Biochemist: The target is an EfeO-type cupredoxin-like domain-containing protein from Actinomycetes.

Its sequence is: MTISDFAFSVPESVPAGAEISVTNNDSIGHTVTADSGDAFDVNVAPGATVTFAAPEKPGTYAFHCKPHPNMTSSLVVK

The starting antibody Fv is: VH: EVKLLESGGGLVKPGGSLKLSCTASGITLSEKLISWVRQIPEKRLEWVASINKNGTIFYPDSVAGRFTISRDNVRNILYLQMSSLRSEDTALYYCARLLYPSYWGQGTLVTVSS VL: DIVMTQAAFSNPVTLGTSASISCRSTKSLLESDGKIILYWYLQKPGQSPQLLIYQGLGQSSGVPNRFSSSGSGTDFTLRISRVEAEDVGVYYCAQILQLPITFGGGTKLEIK

This is the structural model for those sequences.
Amino acid sequence: MTISDFAFSVPESVPAGAEISVTNNDSIGHTVTADSGDAFDVNVAPGATVTFAAPEKPGTYAFHCKPHPNMTSSLVVK
Amino acid sequence: EVKLLESGGGLVKPGGSLKLSCTASGITLSEKLISWVRQIPEKRLEWVASINKNGTIFYPDSVAGRFTISRDNVRNILYLQMSSLRSEDTALYYCARLLYPSYWGQGTLVTVSS
Amino acid sequence: DIVMTQAAFSNPVTLGTSASISCRSTKSLLESDGKIILYWYLQKPGQSPQLLIYQGLGQSSGVPNRFSSSGSGTDFTLRISRVEAEDVGVYYCAQILQLPITFGGGTKLEIK
């Protein structure tokens, strides 16, 4: 997963429980925050790469950047 | 060399409409976060709208419902459709990439007056 | 909204001396890594604004070393060592930490 110009670029899908790498190419910080529940919520500093675990339950997980709410995407877990 | 050139400014009456254009070369607008920023005659800068590569649109409340940002990816042109114009919309309107690397056009003047 | 506040004028400076331009925000601009994310734009007379400095990944490239930015979470300073005639203009601070994107009112740098 990458972040650039206030846009998420996500893989088509990921395996349940897989380690997901997030690289932020913007010069400001972003988050990868699940829209519901607490499935994931990670901060990605400018230029940083962080990892988080995909949810264990297959499904489609909508997510957003907290300080930039219209910045949205979804994670497909198989 | 990146060049951004705004056009479409002019004099318009309150309540009127105007469509601004920004022609770009040396940068592919469909791959970037591109913005409209206006400069009020007393030097204040104000963010007006942005569009990202996915077509997601970002606006402040001050222009929501009145202004629409859009992009022609084939011609590499950014647009700002303005409606319900008010005197406080009088400004020099810039097409810009605000993030690094940053690029600004020369601006196009919009005057809203009776 | 995050309000960015600047004084309209700096104290006039003599060429070759240092200048400081202040900016304040109503909310902390600290990122999760503890670094300040603040943008500085310069508008020279008769020109469009241009990005001068951004904070977040360390030192900005393409900007002369005599420009530097520092601050706490809500109080920021742009420092210009050895001011040159080409530094005349209006300096705007800006935050893109959260929407809406907001700018300070601008500070005019004047030479004695």

Structural biologist: All structures and effects on binding here are computed by a model, not measured.

Biochemist: With H: for the heavy chain and L: for the light, each numbered sequentially, and target residues unprefixed, what does H:p.Asn54His do?

Structural biologist: It is predicted to improve binding. H:Asn54, in CDR-H2, only grazes Ala7 and Phe8 on a target strand. Histidine rests against Ala7 and hydrogen-bonds to the backbone of Phe8, so its larger, polar ring seems to close a gap. This design becomes the current lead.

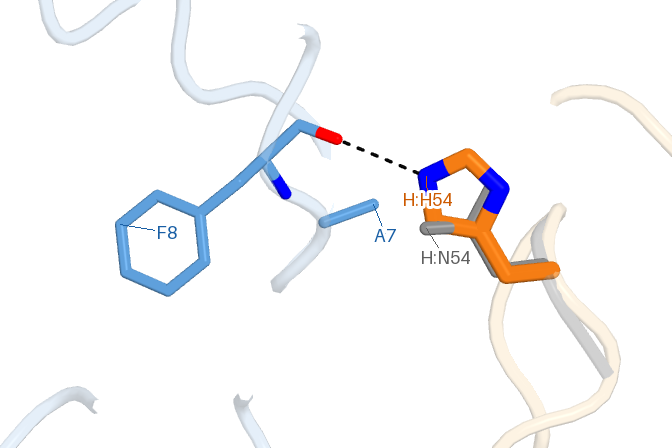
H:p.Asn54His beside Ala7 and Phe8, with the old side chain gray, the new one orange and target residues blue. In every panel, a dashed line is a polar contact in that particular model; the text goes by what most predictions agree on, which may be fewer bonds.

Biochemist: What about H:p.Thr56Gln, in the same loop?

Structural biologist: The predicted effect is strongly positive. Threonine lies against the target's Asn70, whereas glutamine hydrogen-bonds to both the backbone and the side chain of Thr72. The extra length probably brings the amide within reach of that strand. The current lead now carries H:His54 and H:Gln56.

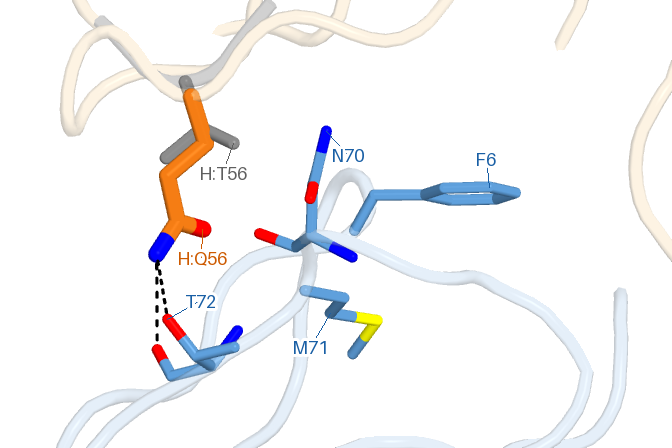
H:p.Thr56Gln with the target's Phe6, Asn70, Met71 and Thr72.

Biochemist: And its neighbor, with H:p.Ile57Thr?

Structural biologist: Predicted binding is essentially unchanged. Either residue hydrogen-bonds to Asn70 through its own backbone, which may be why swapping a hydrophobic side chain for a polar one matters so little. The current lead keeps isoleucine.

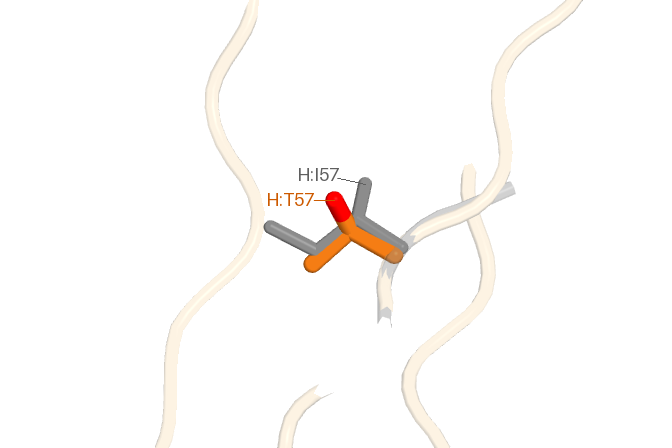
H:p.Ile57Thr, with no target residue close enough to be drawn.

Biochemist: How does L:p.Ile96Asp fare in CDR-L3?

Structural biologist: That design is far less likely to bind, by the model. L:Ile96 touches Phe6 and Ile28, and its backbone hydrogen-bonds to His68. Aspartate still meets the hydrophobic pair but loses that bond. In CDR-L1, L:Glu31 also lets go of Gly29 and Pro46, and L:Ser32 of Asn43. A charge against nonpolar groups is costly to strip of water, which could unsettle the light chain's fit. Isoleucine stays.

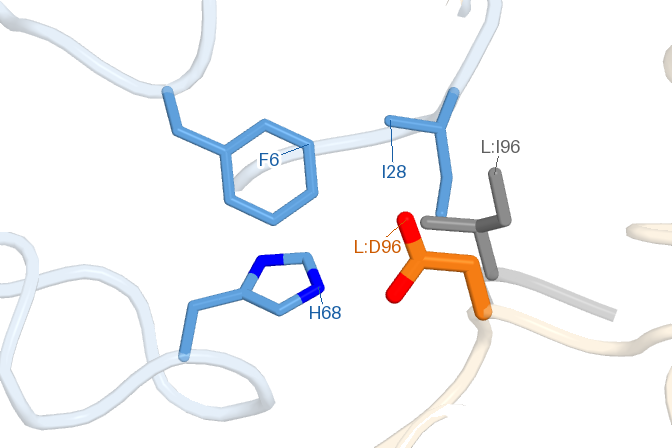
L:p.Ile96Asp with the target's Phe6, Ile28 and His68.

Biochemist: What happens with L:p.Glu31Asp?

Structural biologist: The change is predicted to impair binding. From CDR-L1, glutamate hydrogen-bonds to the backbone of Gly29 and leans on Pro46. Aspartate loses the bond and only skims Ala45 and Pro46. The charge is the same, so the missing methylene, and the reach it gives, is the likely cause. We keep glutamate.

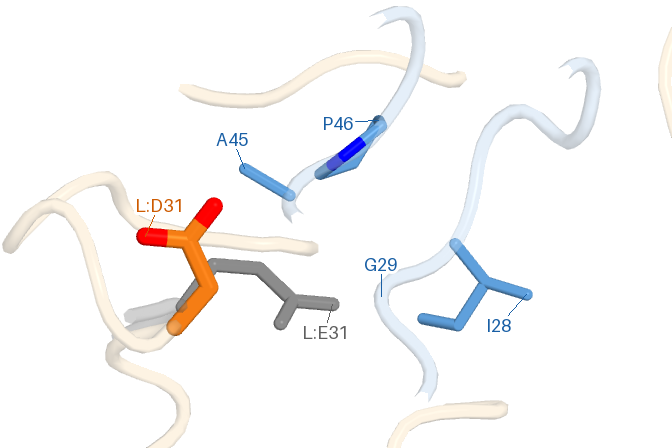
L:p.Glu31Asp among the target's Ile28, Gly29, Ala45 and Pro46.

Biochemist: Back in CDR-H2, what does H:p.Gln56Asn give?

Structural biologist: A negative predicted effect, relative to the current lead. Asparagine gives up glutamine's bonds to Thr72 and settles against Asn70, hydrogen-bonding to its backbone. Both shorter residues, threonine and asparagine, stop at Asn70, which suggests that reaching Thr72 matters more than simply having an amide. Glutamine remains.

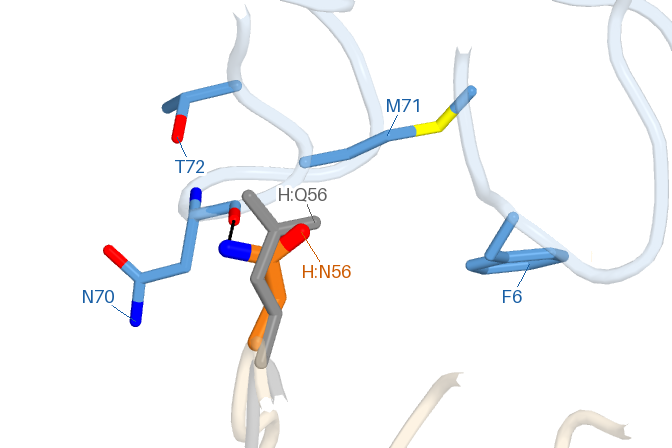
H:p.Gln56Asn with the target's Phe6, Asn70, Met71 and Thr72.

Biochemist: How about L:p.Ile37Leu, in CDR-L1?

Structural biologist: The model makes this design much less likely to bind. Isoleucine contacts both Ile28 and Pro46, while leucine retains only Pro46. L:Glu31 also loses its hold on Gly29 and Pro46, and L:Ser32 on Asn43. The isomers differ in where they branch, so I infer that isoleucine's shape helps seat the whole loop. It stays in the current lead.

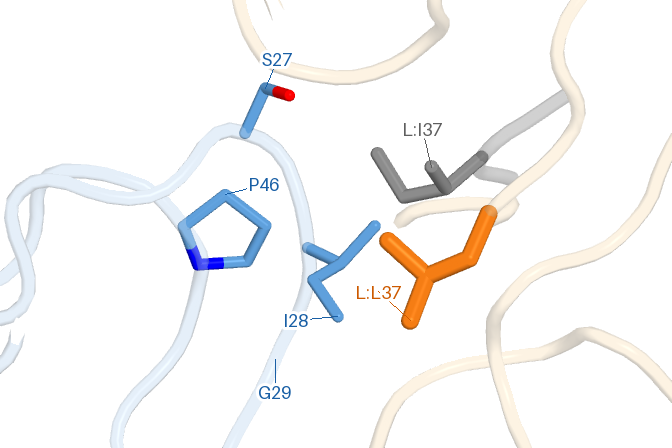
L:p.Ile37Leu near the target's Ser27, Ile28, Gly29 and Pro46.

Biochemist: What does adding a hydroxyl with H:p.Phe58Tyr do?

Structural biologist: It is predicted to impair binding severely. This CDR-H2 phenylalanine nestles against Phe6, Asn70 and Met71. Tyrosine keeps the last two but loses Phe6. Perhaps the hydroxyl finds neither room nor a partner and shifts the ring away from its aromatic neighbor. Phenylalanine is retained.

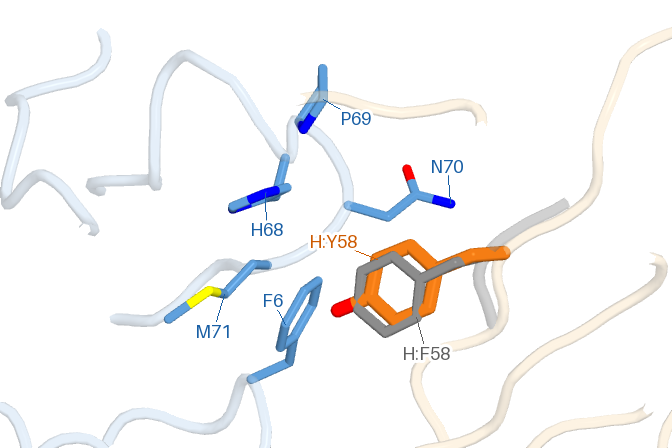
H:p.Phe58Tyr with the target's Phe6, His68, Pro69, Asn70 and Met71.

Biochemist: And H:p.Asn52Val, also in CDR-H2?

Structural biologist: Here the predicted effect is strongly negative. Asparagine hydrogen-bonds to the backbone of Phe6 and touches Ala7. With valine, the model cannot place the antibody reliably, so there are no new contacts to read. Valine's side chain cannot form that bond and might leave a polar backbone group unpaired. We stay with asparagine.

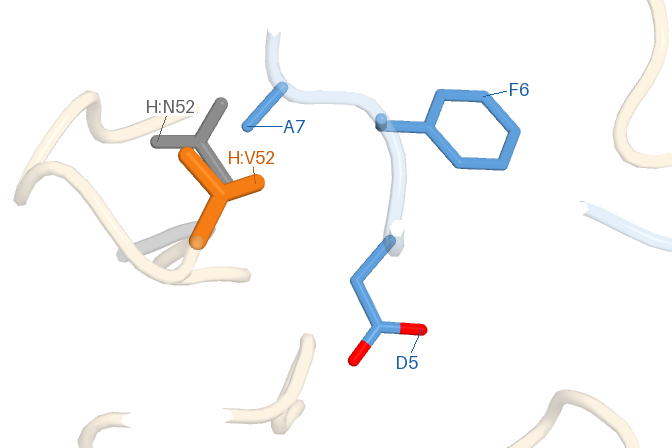
H:p.Asn52Val beside the target's Asp5, Phe6 and Ala7.

Biochemist: Where does L:p.Ser32Asn leave us?

Structural biologist: With a design that is less likely to bind, by the model. The CDR-L1 serine sits against Asn43, on a target strand, and asparagine makes only glancing contact there. A small side chain may simply fit this spot more closely, so serine stays.

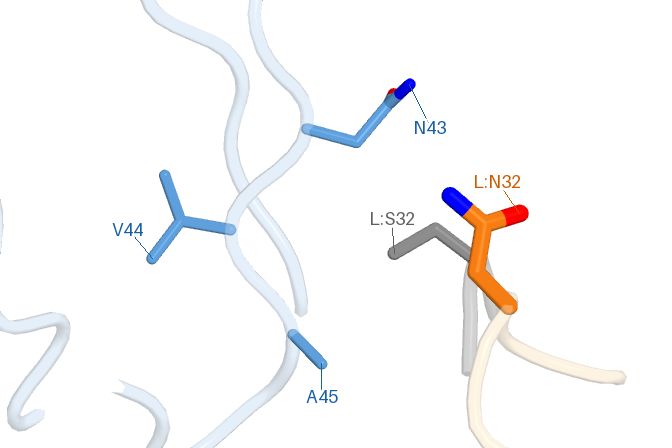
L:p.Ser32Asn next to the target's Asn43, Val44 and Ala45.

Biochemist: What comes of L:p.Leu97Gln, in CDR-L3?

Structural biologist: The predicted effect is positive. Leucine and glutamine make the same backbone hydrogen bond to His68, and elsewhere L:Tyr39 actually loses its bond to the backbone of Ser27, so the contacts do not explain the gain. L:Gln97 joins H:His54 and H:Gln56 in the current lead.

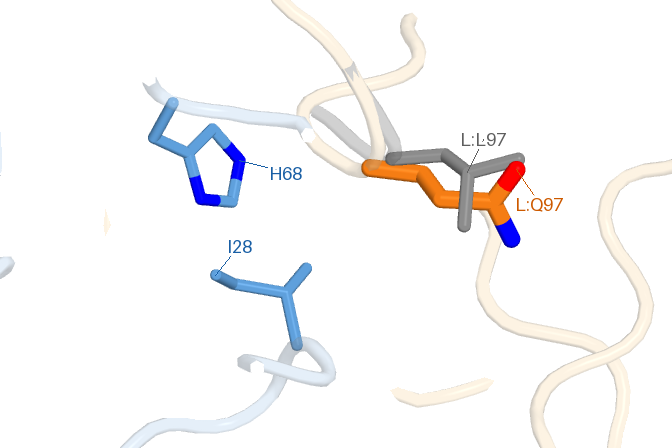
L:p.Leu97Gln with the target's Ile28 and His68.

Biochemist: And L:p.Gln97Trp at that same position?

Structural biologist: Tryptophan is predicted to impair binding sharply. Its own backbone bond to His68 survives, but its neighbors' backbone bonds go: L:Ile96 to His68, and L:Leu99 to Pro67. L:Ile37 also parts from Pro46. The bulky indole plausibly distorts the way CDR-L3 lies along the target loop, where the slimmer leucine and glutamine fit. Glutamine is kept.

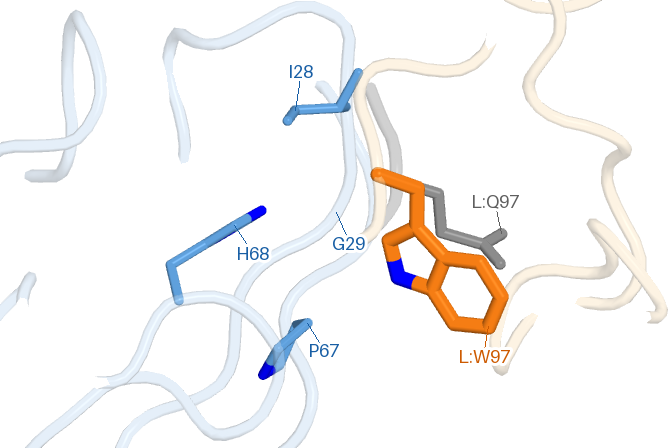
L:p.Gln97Trp amid the target's Ile28, Gly29, Pro67 and His68.

Biochemist: Over in CDR-H1, what about H:p.Leu33Asp?

Structural biologist: By the model, that design is far less likely to bind. Leucine lies against Asp5 and Phe6, with its backbone hydrogen-bonded to Asp5. The aspartate design yields no trustworthy arrangement of the complex. Losing hydrophobic cover for Phe6 is a reasonable explanation, and a negative charge near Asp5 might add to it. Leucine remains.

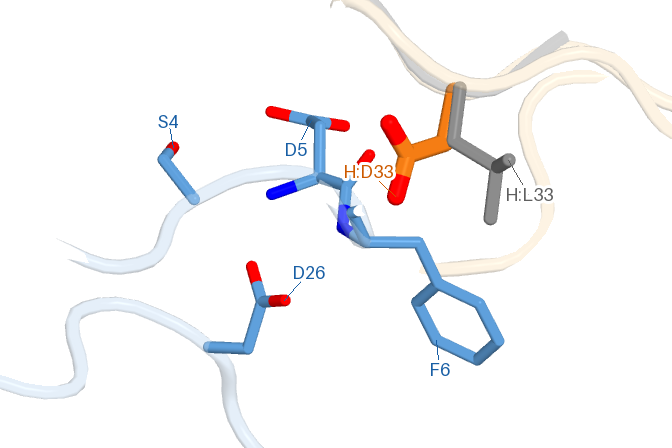
H:p.Leu33Asp laid onto the earlier design's pose, with the target's Ser4, Asp5, Phe6 and Asp26.

Biochemist: Returning to CDR-L3, how does L:p.Ile96Phe compare?

Structural biologist: The predicted effect is about neutral. In the current lead, isoleucine touches Phe6 but no longer Ile28. Phenylalanine touches both and preserves the backbone bond to His68, without a clear gain. Taken with the aspartate result, this suggests that the site needs hydrophobic character but allows some range in size. Isoleucine stays.

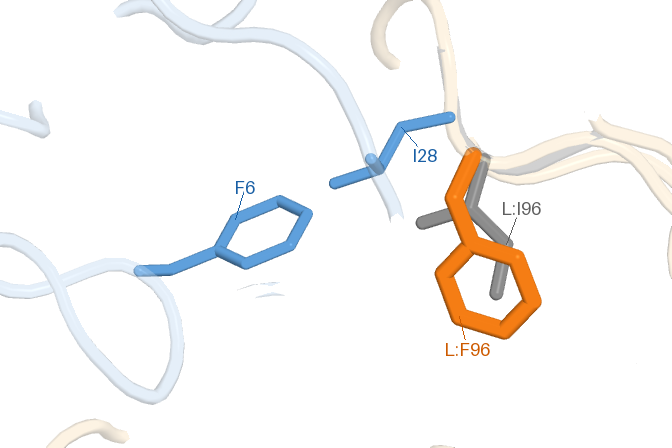
L:p.Ile96Phe against the target's Phe6 and Ile28.

Biochemist: What is the effect of L:p.Gln98Gly, further along that loop?

Structural biologist: Negative, in the prediction. Glutamine rests on Pro67, whereas glycine hardly meets Pro67 or His68, and the backbone-to-backbone bond between L:Leu99 and Pro67 disappears. Removing the side chain takes away contact surface and probably loosens the loop too. The current lead keeps glutamine.

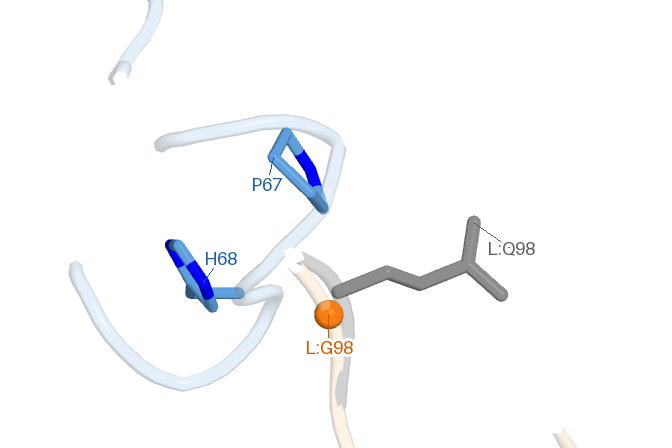
L:p.Gln98Gly beside the target's Pro67 and His68.

Biochemist: And H:p.Leu33Asn?

Structural biologist: It is predicted to impair binding greatly. As with aspartate, the model finds no dependable placement to replace leucine's contacts with Asp5 and Phe6. Asparagine is uncharged, so repulsion from Asp5 cannot account for both results. The shared loss of a hydrophobic side chain beside Phe6 is the likelier reason. Leucine is retained.

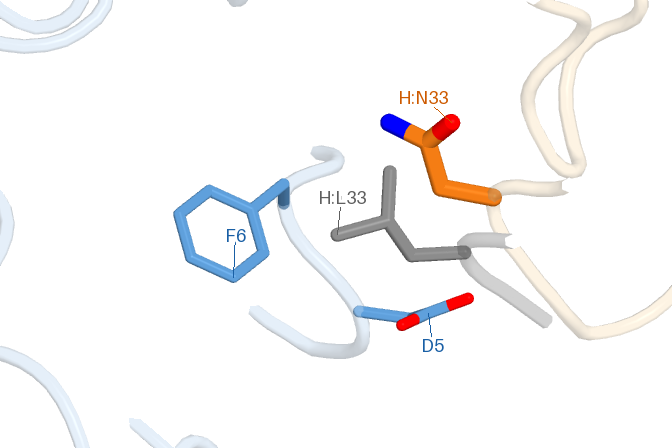
H:p.Leu33Asn with the target's Asp5 and Phe6.

Biochemist: Which design comes out best overall?

Structural biologist: The one carrying H:p.Asn54His, H:p.Thr56Gln and L:p.Leu97Gln. By the model it is far more likely to bind than the starting antibody, and its interface is predicted with confidence.

Its sequence is: VH: EVKLLESGGGLVKPGGSLKLSCTASGITLSEKLISWVRQIPEKRLEWVASINKHGQIFYPDSVAGRFTISRDNVRNILYLQMSSLRSEDTALYYCARLLYPSYWGQGTLVTVSS VL: DIVMTQAAFSNPVTLGTSASISCRSTKSLLESDGKIILYWYLQKPGQSPQLLIYQGLGQSSGVPNRFSSSGSGTDFTLRISRVEAEDVGVYYCAQIQQLPITFGGGTKLEIK

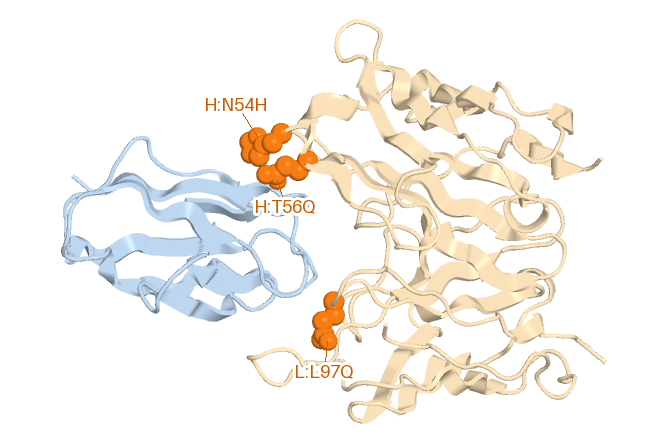
The whole final complex, with the target pale blue, the binder pale orange and the side chains that differ from the start as orange spheres.

Biochemist: So what does this target want from a binder?

Structural biologist: The predictions favor a hydrophobic surround for Phe6, supplied by H:Leu33, H:Phe58, H:Leu99 and L:Ile96, with phenylalanine also acceptable at L:96. Around it, they favor polar side chains that reach their partners: H:Asn52 to the Phe6 backbone, H:His54 to the Phe8 backbone, H:Gln56 to Thr72 and L:Glu31 to the Gly29 backbone. H:Arg97 forms a salt bridge with Asp5, H:Lys53 bonds to Ser9 and L:Tyr39 to Ser27, though no design tests those positions.

Shape appears to count on the light chain. The model prefers isoleucine at L:37 beside Pro46, a small serine at L:32, and glutamines at L:97 and L:98, where CDR-L3 holds Pro67 and His68 largely through backbone bonds. H:57, which also binds through its backbone, accepts isoleucine or threonine.

The things to avoid, on these predictions, are polar or charged groups in the Phe6 cluster, even tyrosine's hydroxyl at H:58, and valine in place of the hydrogen-bonding H:Asn52. The model also disfavors shorter side chains at H:56 and L:31, and great bulk at L:97 or glycine at L:98, both of which cost CDR-L3 part of its backbone grip.